Engineer: What surface does this nanobody cover on its target, a DUF5076 domain-containing protein from Alphaproteobacteria?

Target: MSARPKIRLSRLRDIGWTHWNPIGLLEPGQNWEDISNADKYDGYLILVAGMVRNDIAEEEAIEYLMTIESEHMGLGRRSREAAEATIIAIQADDQLWNNG

Starting binder: QVQLVETGGGLVQPGGSLRLSCTASGFSIKNFLMRWVRQAPGKGLEWLSGILADGSITTYADSVKGRFTISRDNAKNTLYLQMNSLQPDDTAVYFCAALDIQGLEDYPFSGLHQYWGQGTQVTVSS

The two are predicted to dock like this:
């Protein structure tokens, strides 16, 4: 039986709340661990992490995040910098996935 | 046996429309991110569009935004691509792909497999 990889959710949240956080839900000095809606972005972050793990092109993953910003969060089409930084951070985190 | 089969390709004049279908067998697409990708003659793969399992989010490459519409019918186990305002540069083999990301909400991540169809030819010729 092949092991299913597990994502380290705390690391993924650190990435998303640091680099993405499109609504800006943290007060200065707060961490996501200190708020009641720490799971706000989880579904979106988990999906793009899965895309990155499957070698889906950055452009596709970035477009997913930007579509969420504009169509689900009401923010319009913003600069792609935050979405790009999020994808790059996911790619760079060699401890994001627990293989077993 | 897992299979994706694209249909609906063919020859069309510039400005015309086609609707591609991709039907899955051996698995249910309801838990998959579905994608359309094309390959023009002599070129690499070009991602076109994606749609989440529940259909809540659709994405498009800039080259097709406004002309193509992705949709899914999970009850028929079928993915669609409506292609309007077709031009000769849209000539390609069109593939559907399924990315299994089921289980991400559950800590074990099981969705690391990507299934591909065999493709359907679209030719736009004046």
């Amino acid at each position: 039986m092949s092991a299913r990889p597990k994502i380290r959710l705390s690391r993924l949240r650190d990435i998303g709340w640091t680099h993405w956080n499109p609504i800006g839900l943290l007060e200065p000095g707060q961490n996501w661990e200190d708020i009641s809606n720490a799971d706000k972005y989880d579904g979106y972050l988990i999906l793009v992490a899965g895309m990155v793990r499957n070698d889906i092109a950055e452009e596709e993953a970035i477009e997913y995040l930007m579509t969420i910003e504009s169509e689900h969060m009401g923010l319009g089409r913003r600069s792609r910098e935050a979405a790009e930084a999020t994808i790059i951070a996911i790619q760079a985190d060699d401890q994001l996935w627990n293989n077993g | 046996q897992v299979q994706l089969v694209e249909t609906g390709g063919g020859l069309v004049q510039p400005g015309g429309s086609l609707r591609l279908s991709c039907t899955a067998s051996g698995f249910s697409i309801k838990n998959f991110l579905m994608r359309w990708v094309r390959q023009a003659p002599g070129k690499g793969l070009e991602w076109l569009s994606g749609i989440l399992a529940d259909g809540s989010i659709t994405t498009y490459a800039d080259s097709v935004k406004g002309r193509f519409t992705i949709s899914r019918d999970n009850a028929k186990n079928t993915l669609y691509l409506q292609m309007n305002s077709l031009q000769p540069d849209d000539t390609a083999v069109y593939f559907c792909a399924a990315l299994d990301i089921q289980g991400l909400e559950d800590y074990p991540f099981s969705g690391l497999h990507q299934y591909w169809g065999q493709g359907t030819q679209v030719t736009v010729s004046s």

Analyst: A largely helical face, where the target's Ile46, Leu47, Met51 and Tyr64 offer hydrophobic packing beside acidic Glu60 and Glu63. All structures and effects on binding here are computed predictions, not measurements. Numbering is sequential along each chain, without an antibody scheme. Each step is compared with the template, the best design so far.

Engineer: What does F109Y/S110E do in CDR3?

Analyst: The predicted effect is neutral. Binder Tyr109 still grazes target Arg4, while Glu110 finds no lasting partner, so the added charge yields no salt bridge. The starting design remains the template.

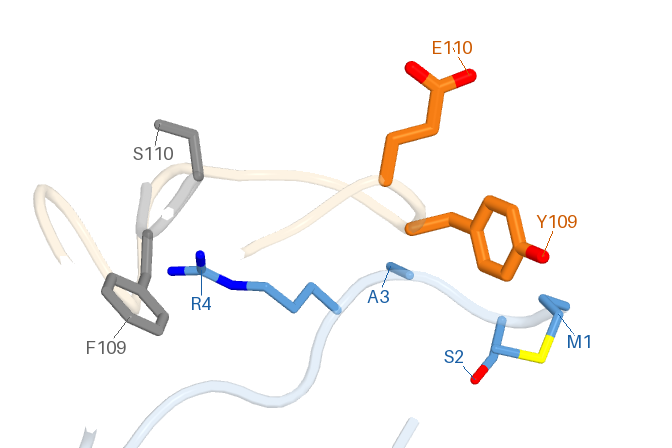
F109Y/S110E near target Arg4, with old side chains gray, new ones orange and target residues blue. Each close-up shows one of several predicted models, with close polar atoms joined by dashes; the text follows the consensus of the predictions, so the two can differ.

Engineer: And I57E/S110Q?

Analyst: The predicted effect is negative, and no reliable pose emerges. In the template, CDR2's Ile57 rests against target Tyr64, Thr67 and His72. A carboxylate plausibly suits that partly aromatic patch poorly, though Gln110 may contribute.

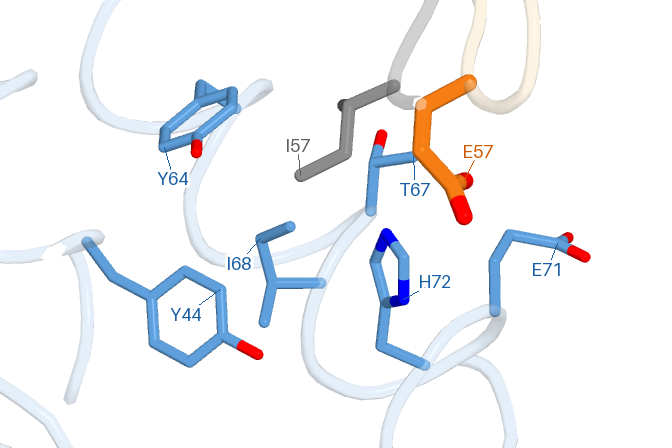
I57E with target Tyr64, Thr67, Ile68 and His72.

Engineer: How about L33I/L52I, in CDR1 and CDR2?

Analyst: Strongly negative, by prediction, leaving the pose uncertain. Binder Leu33 brushes target Met51, and Leu52 lies against target Tyr64. Isoleucine branches nearer the backbone, so shape may matter at either position even when hydrophobicity is preserved.

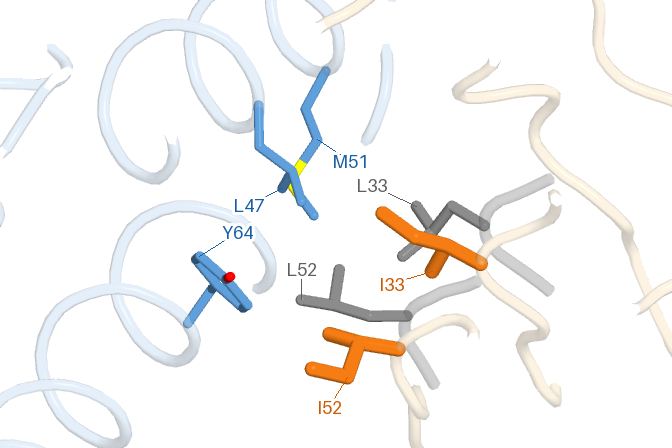
L33I/L52I with target Leu47, Met51 and Tyr64.

Engineer: What about S110Y alone?

Analyst: The prediction is essentially unchanged. Binder Tyr110 leans on target Arg4, which serine only skims, and binder Pro108 settles against target Lys6. These extra contacts bring no clear benefit, so the mutation is not kept.

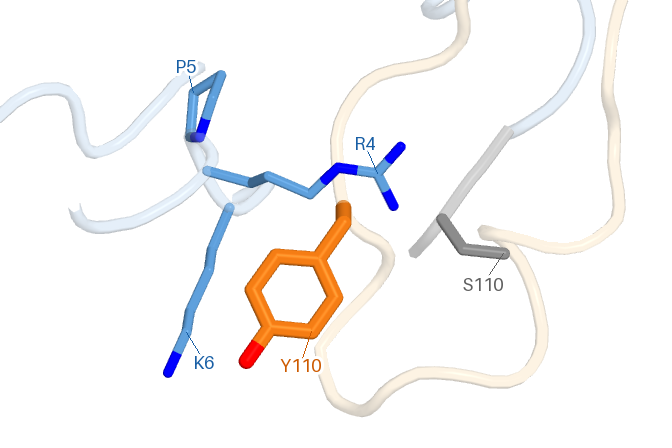
S110Y with target Arg4, Pro5 and Lys6.

Engineer: What comes of R35K/L112F?

Analyst: A negative predicted effect. In CDR1, Lys35 retains arginine's salt bridge to target Glu60 but loses its packing on target Ile56. In CDR3, Phe112 makes fuller contact with target Asn54. Charge alone may not replace arginine's broad guanidinium group, although neither mutation is isolated.

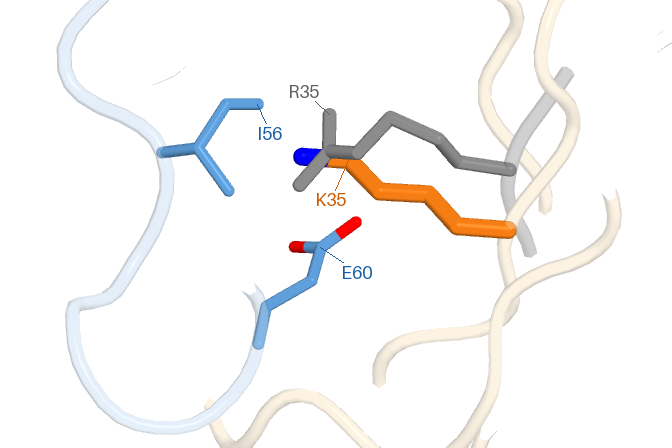
R35K with target Ile56 and Glu60.

Engineer: And R35A/L99W?

Analyst: Here the predicted effect is strongly negative, with no dependable pose. Alanine cannot bridge to target Glu60, and tryptophan may crowd the spot where CDR3's Leu99 fits against target Met51, Asn54 and Ile56. Either could be responsible.

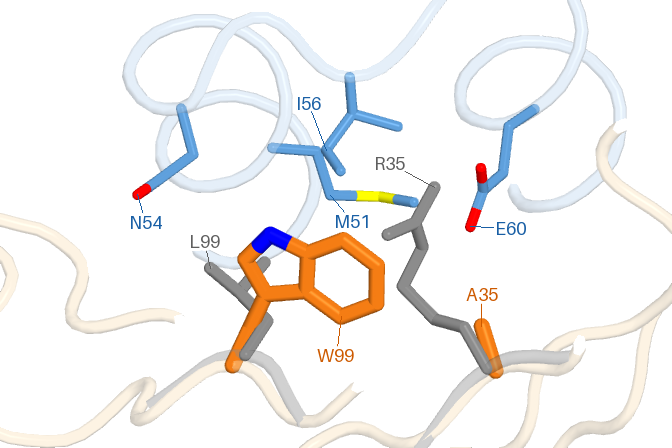
R35A/L99W overlaid on the template's pose, with target Met51, Asn54, Ile56 and Glu60.

Engineer: How does L104V/G111I fare in CDR3?

Analyst: It comes out level in the prediction. The shorter Val104 gives up leucine's contact with target Ile46, suggesting that contact is dispensable. Neither glycine nor isoleucine at binder position 111 steadily engages the target. The template stays.

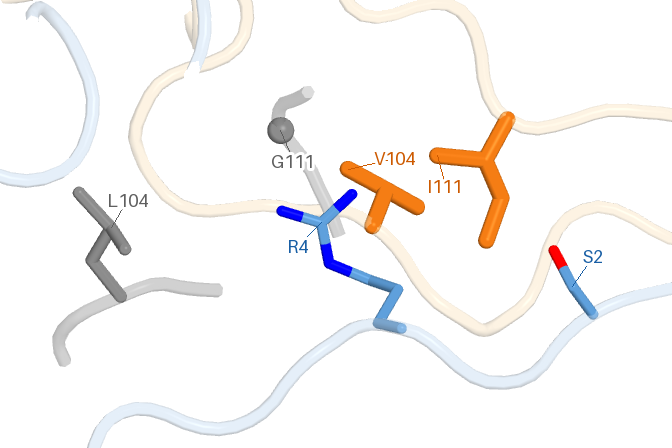
L104V/G111I with target Ser2 and Arg4.

Engineer: What does P108Y do?

Analyst: Its predicted effect is positive, and it enters the template. CDR3's Pro108 only grazes target Pro5 and Lys6, whereas Tyr108 lies against target Arg4 and Lys6. An aromatic ring probably suits those long, cationic side chains. Binder Leu112 also gains packing on target Asn54.

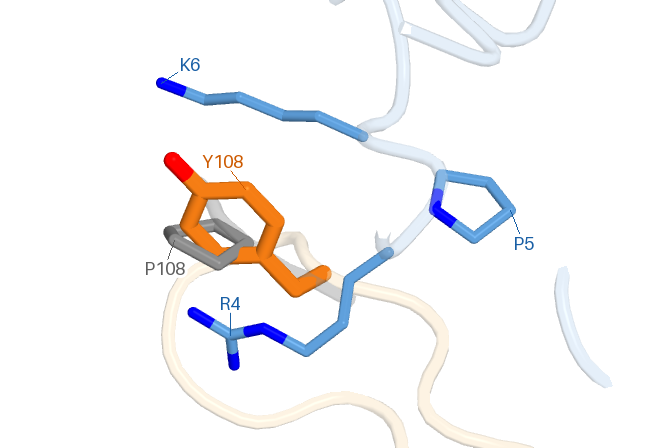
P108Y with target Arg4, Pro5 and Lys6.

Engineer: And R35H/S110Y on that template?

Analyst: The prediction turns strongly negative, and the binder cannot be placed reliably. S110Y alone is neutral on the earlier template, so suspicion falls on binder His35. Shorter than arginine and mostly uncharged, it is unlikely to preserve the salt bridge to target Glu60.

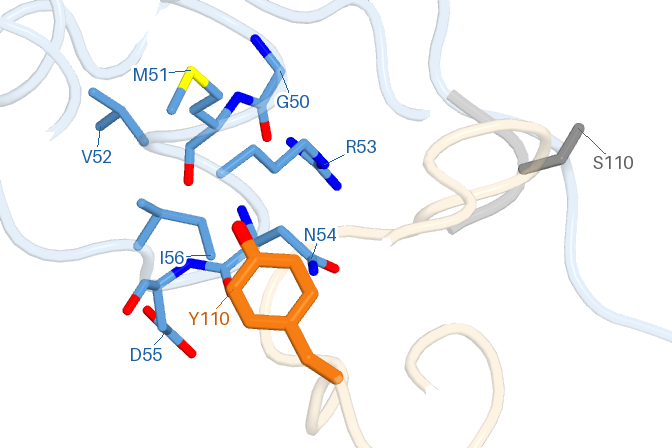
S110Y overlaid on the template's pose, with target residues Gly50 through Ile56.

Engineer: What about L52F/L104V?

Analyst: This step has a negative predicted effect. Binder Phe52 reaches target Leu47 as well as Tyr64, but binder Ile57 loses Tyr64. Among other shifts, Val104 keeps target Ile46 and loses Leu47. The ring may displace a useful neighbour, a reading supported by L104V being tolerated in an earlier pair.

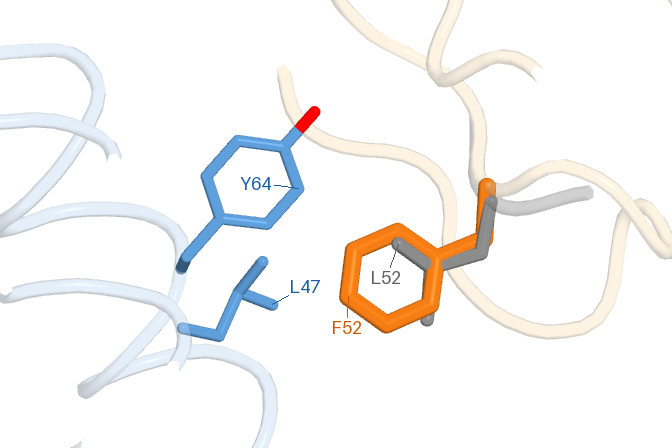
L52F with target Leu47 and Tyr64.

Engineer: How does S110D/L112T compare?

Analyst: No real change is predicted, so the template stands. Binder Asp110 forms a salt bridge with target Arg4. Thr112 gives up leucine's packing on target Gly50 and Asn54, while binder Gln114 gains a hydrogen bond to the Asn54 backbone. Gains and losses may cancel, or each may matter little.

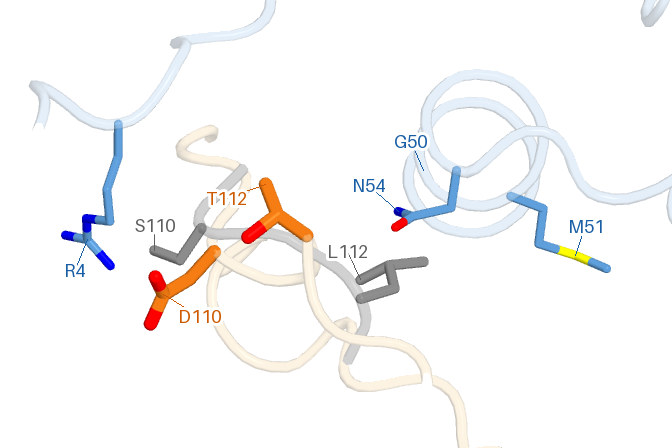
S110D/L112T with target Arg4, Gly50, Met51 and Asn54.

Engineer: And F109V?

Analyst: The predicted effect is neutral, and phenylalanine stays. Binder Phe109 has a backbone hydrogen bond with target Pro5 and contacts Gly50, Arg53, Asn54 and Trp97. Valine retains only Gly50 and Trp97. The contacts don't explain why this costs so little.

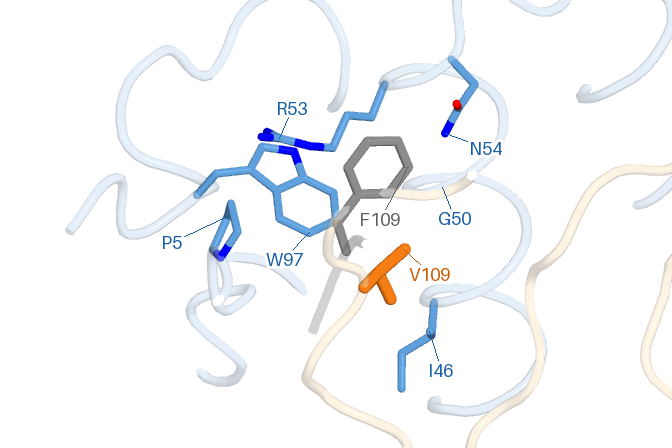
F109V with target Pro5, Gly50, Arg53, Asn54 and Trp97.

Engineer: What happens with L33Y/L112G?

Analyst: The pair has a positive predicted effect, and both are carried forward. Binder Leu33 only skims target Glu60 in the template. Tyr33 hydrogen-bonds to it and rests on target Leu47 and Met51, apparently matching a spot where hydrophobic surface meets an acid. Gly112 trades leucine's packing for a backbone hydrogen bond to target Asn54, and binder Thr59 gains target Thr67. Neither mutation can take sole credit.

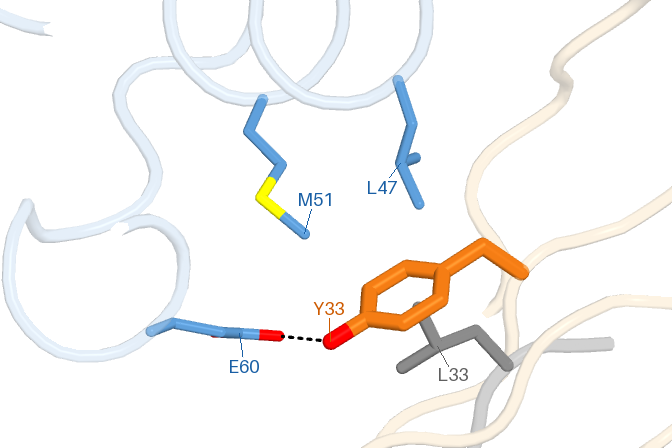
L33Y with target Leu47, Met51 and Glu60.

Engineer: How about R35V/G112Y?

Analyst: A large negative effect is predicted, without a trustworthy pose. Valine lacks the reach and charge that binder Arg35 brings to target Ile56 and Glu60. Tyr112 might also disturb glycine's backbone bond to target Asn54.

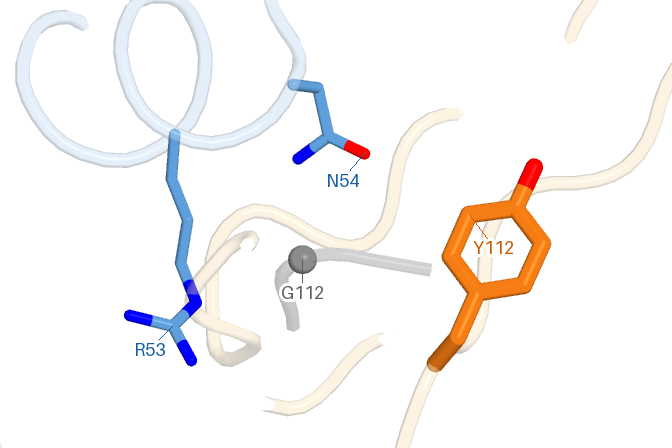
G112Y overlaid on the template's pose, with target Arg53 and Asn54.

Engineer: What does L52T/G103L do?

Analyst: The predicted effect is positive, and both join the template. In CDR3, Leu103 covers target Ile46, where glycine offers no steady contact, and binder Leu104 shifts from Ile46 to target Arg4. Thr52 only brushes target Leu47 and Tyr64, loosening leucine's contact with that ring. The new hydrophobic packing may outweigh that loss, or the smaller threonine may itself help.

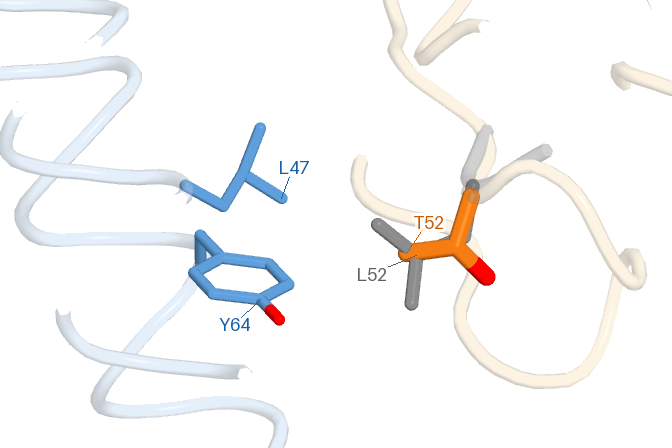
L52T with target Leu47 and Tyr64.

Engineer: And T59R/F109W?

Analyst: Strongly negative in the prediction. CDR2's Arg59 forms a salt bridge with target Glu63 and a hydrogen bond to Thr67, but loses threonine's packing on Tyr64. Binder Lys65 loses its own bridge to Glu63, so arginine may merely take over an existing partner. Trp109 keeps the backbone bond to target Pro5 and contact with Trp97, but exchanges Ile46 for packing on Pro5, Gly50 and Arg53. Either rearrangement could carry the cost.

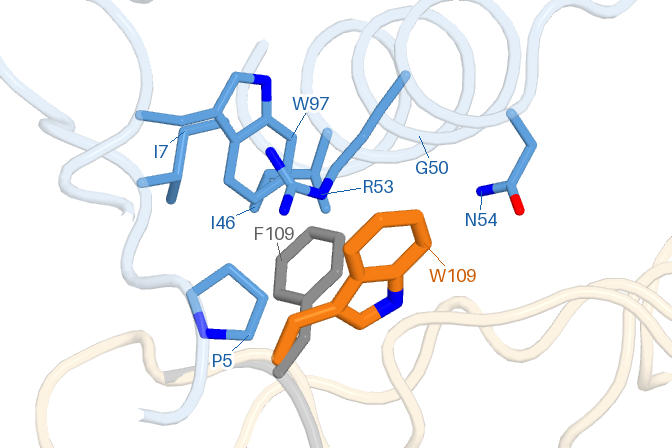
F109W with target Pro5, Ile46, Gly50, Arg53 and Trp97.

Engineer: Which variant ranks highest overall?

Analyst: The one carrying L33Y/L52T/G103L/P108Y/L112G. Its predicted binding is far better than the starting design's, and its interface is modelled with confidence.

Its sequence: QVQLVETGGGLVQPGGSLRLSCTASGFSIKNFYMRWVRQAPGKGLEWLSGITADGSITTYADSVKGRFTISRDNAKNTLYLQMNSLQPDDTAVYFCAALDIQLLEDYYFSGGHQYWGQGTQVTVSS

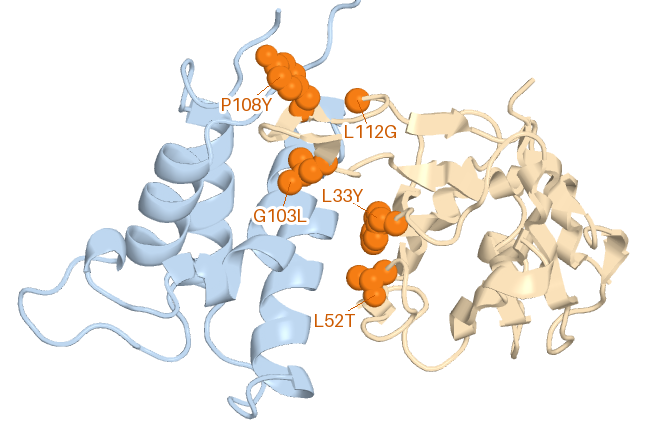
The final complex, with the target pale blue, the binder pale orange and side chains that differ from the start as orange spheres.

Engineer: So what does this target want from a binder?

Analyst: The predictions favor polar partners for its acids amid close hydrophobic packing. Binder Arg35, Tyr33 and framework Trp47 converge on target Glu60, while framework Lys65 pairs with target Glu63. Binder Ile57 and Thr59 supply compact side chains around target Tyr64. Aliphatic Leu99, Ile101 and Leu103 in CDR3 cover the target helix from Ile46 to Asn54. Along the target's N-terminal loop, the predictions favor tyrosine at binder position 108 against Arg4 and Lys6, flanked by backbone hydrogen bonds from binder Tyr107 and Phe109.

They disfavor every variant that replaces Arg35, although each also carries another mutation. With the same caveat, they argue against an acid at binder position 57, phenylalanine at 52, tryptophan at 99, and the pairs L33I/L52I and T59R/F109W. Added contacts at position 110, even a salt bridge, bring no clear predicted gain.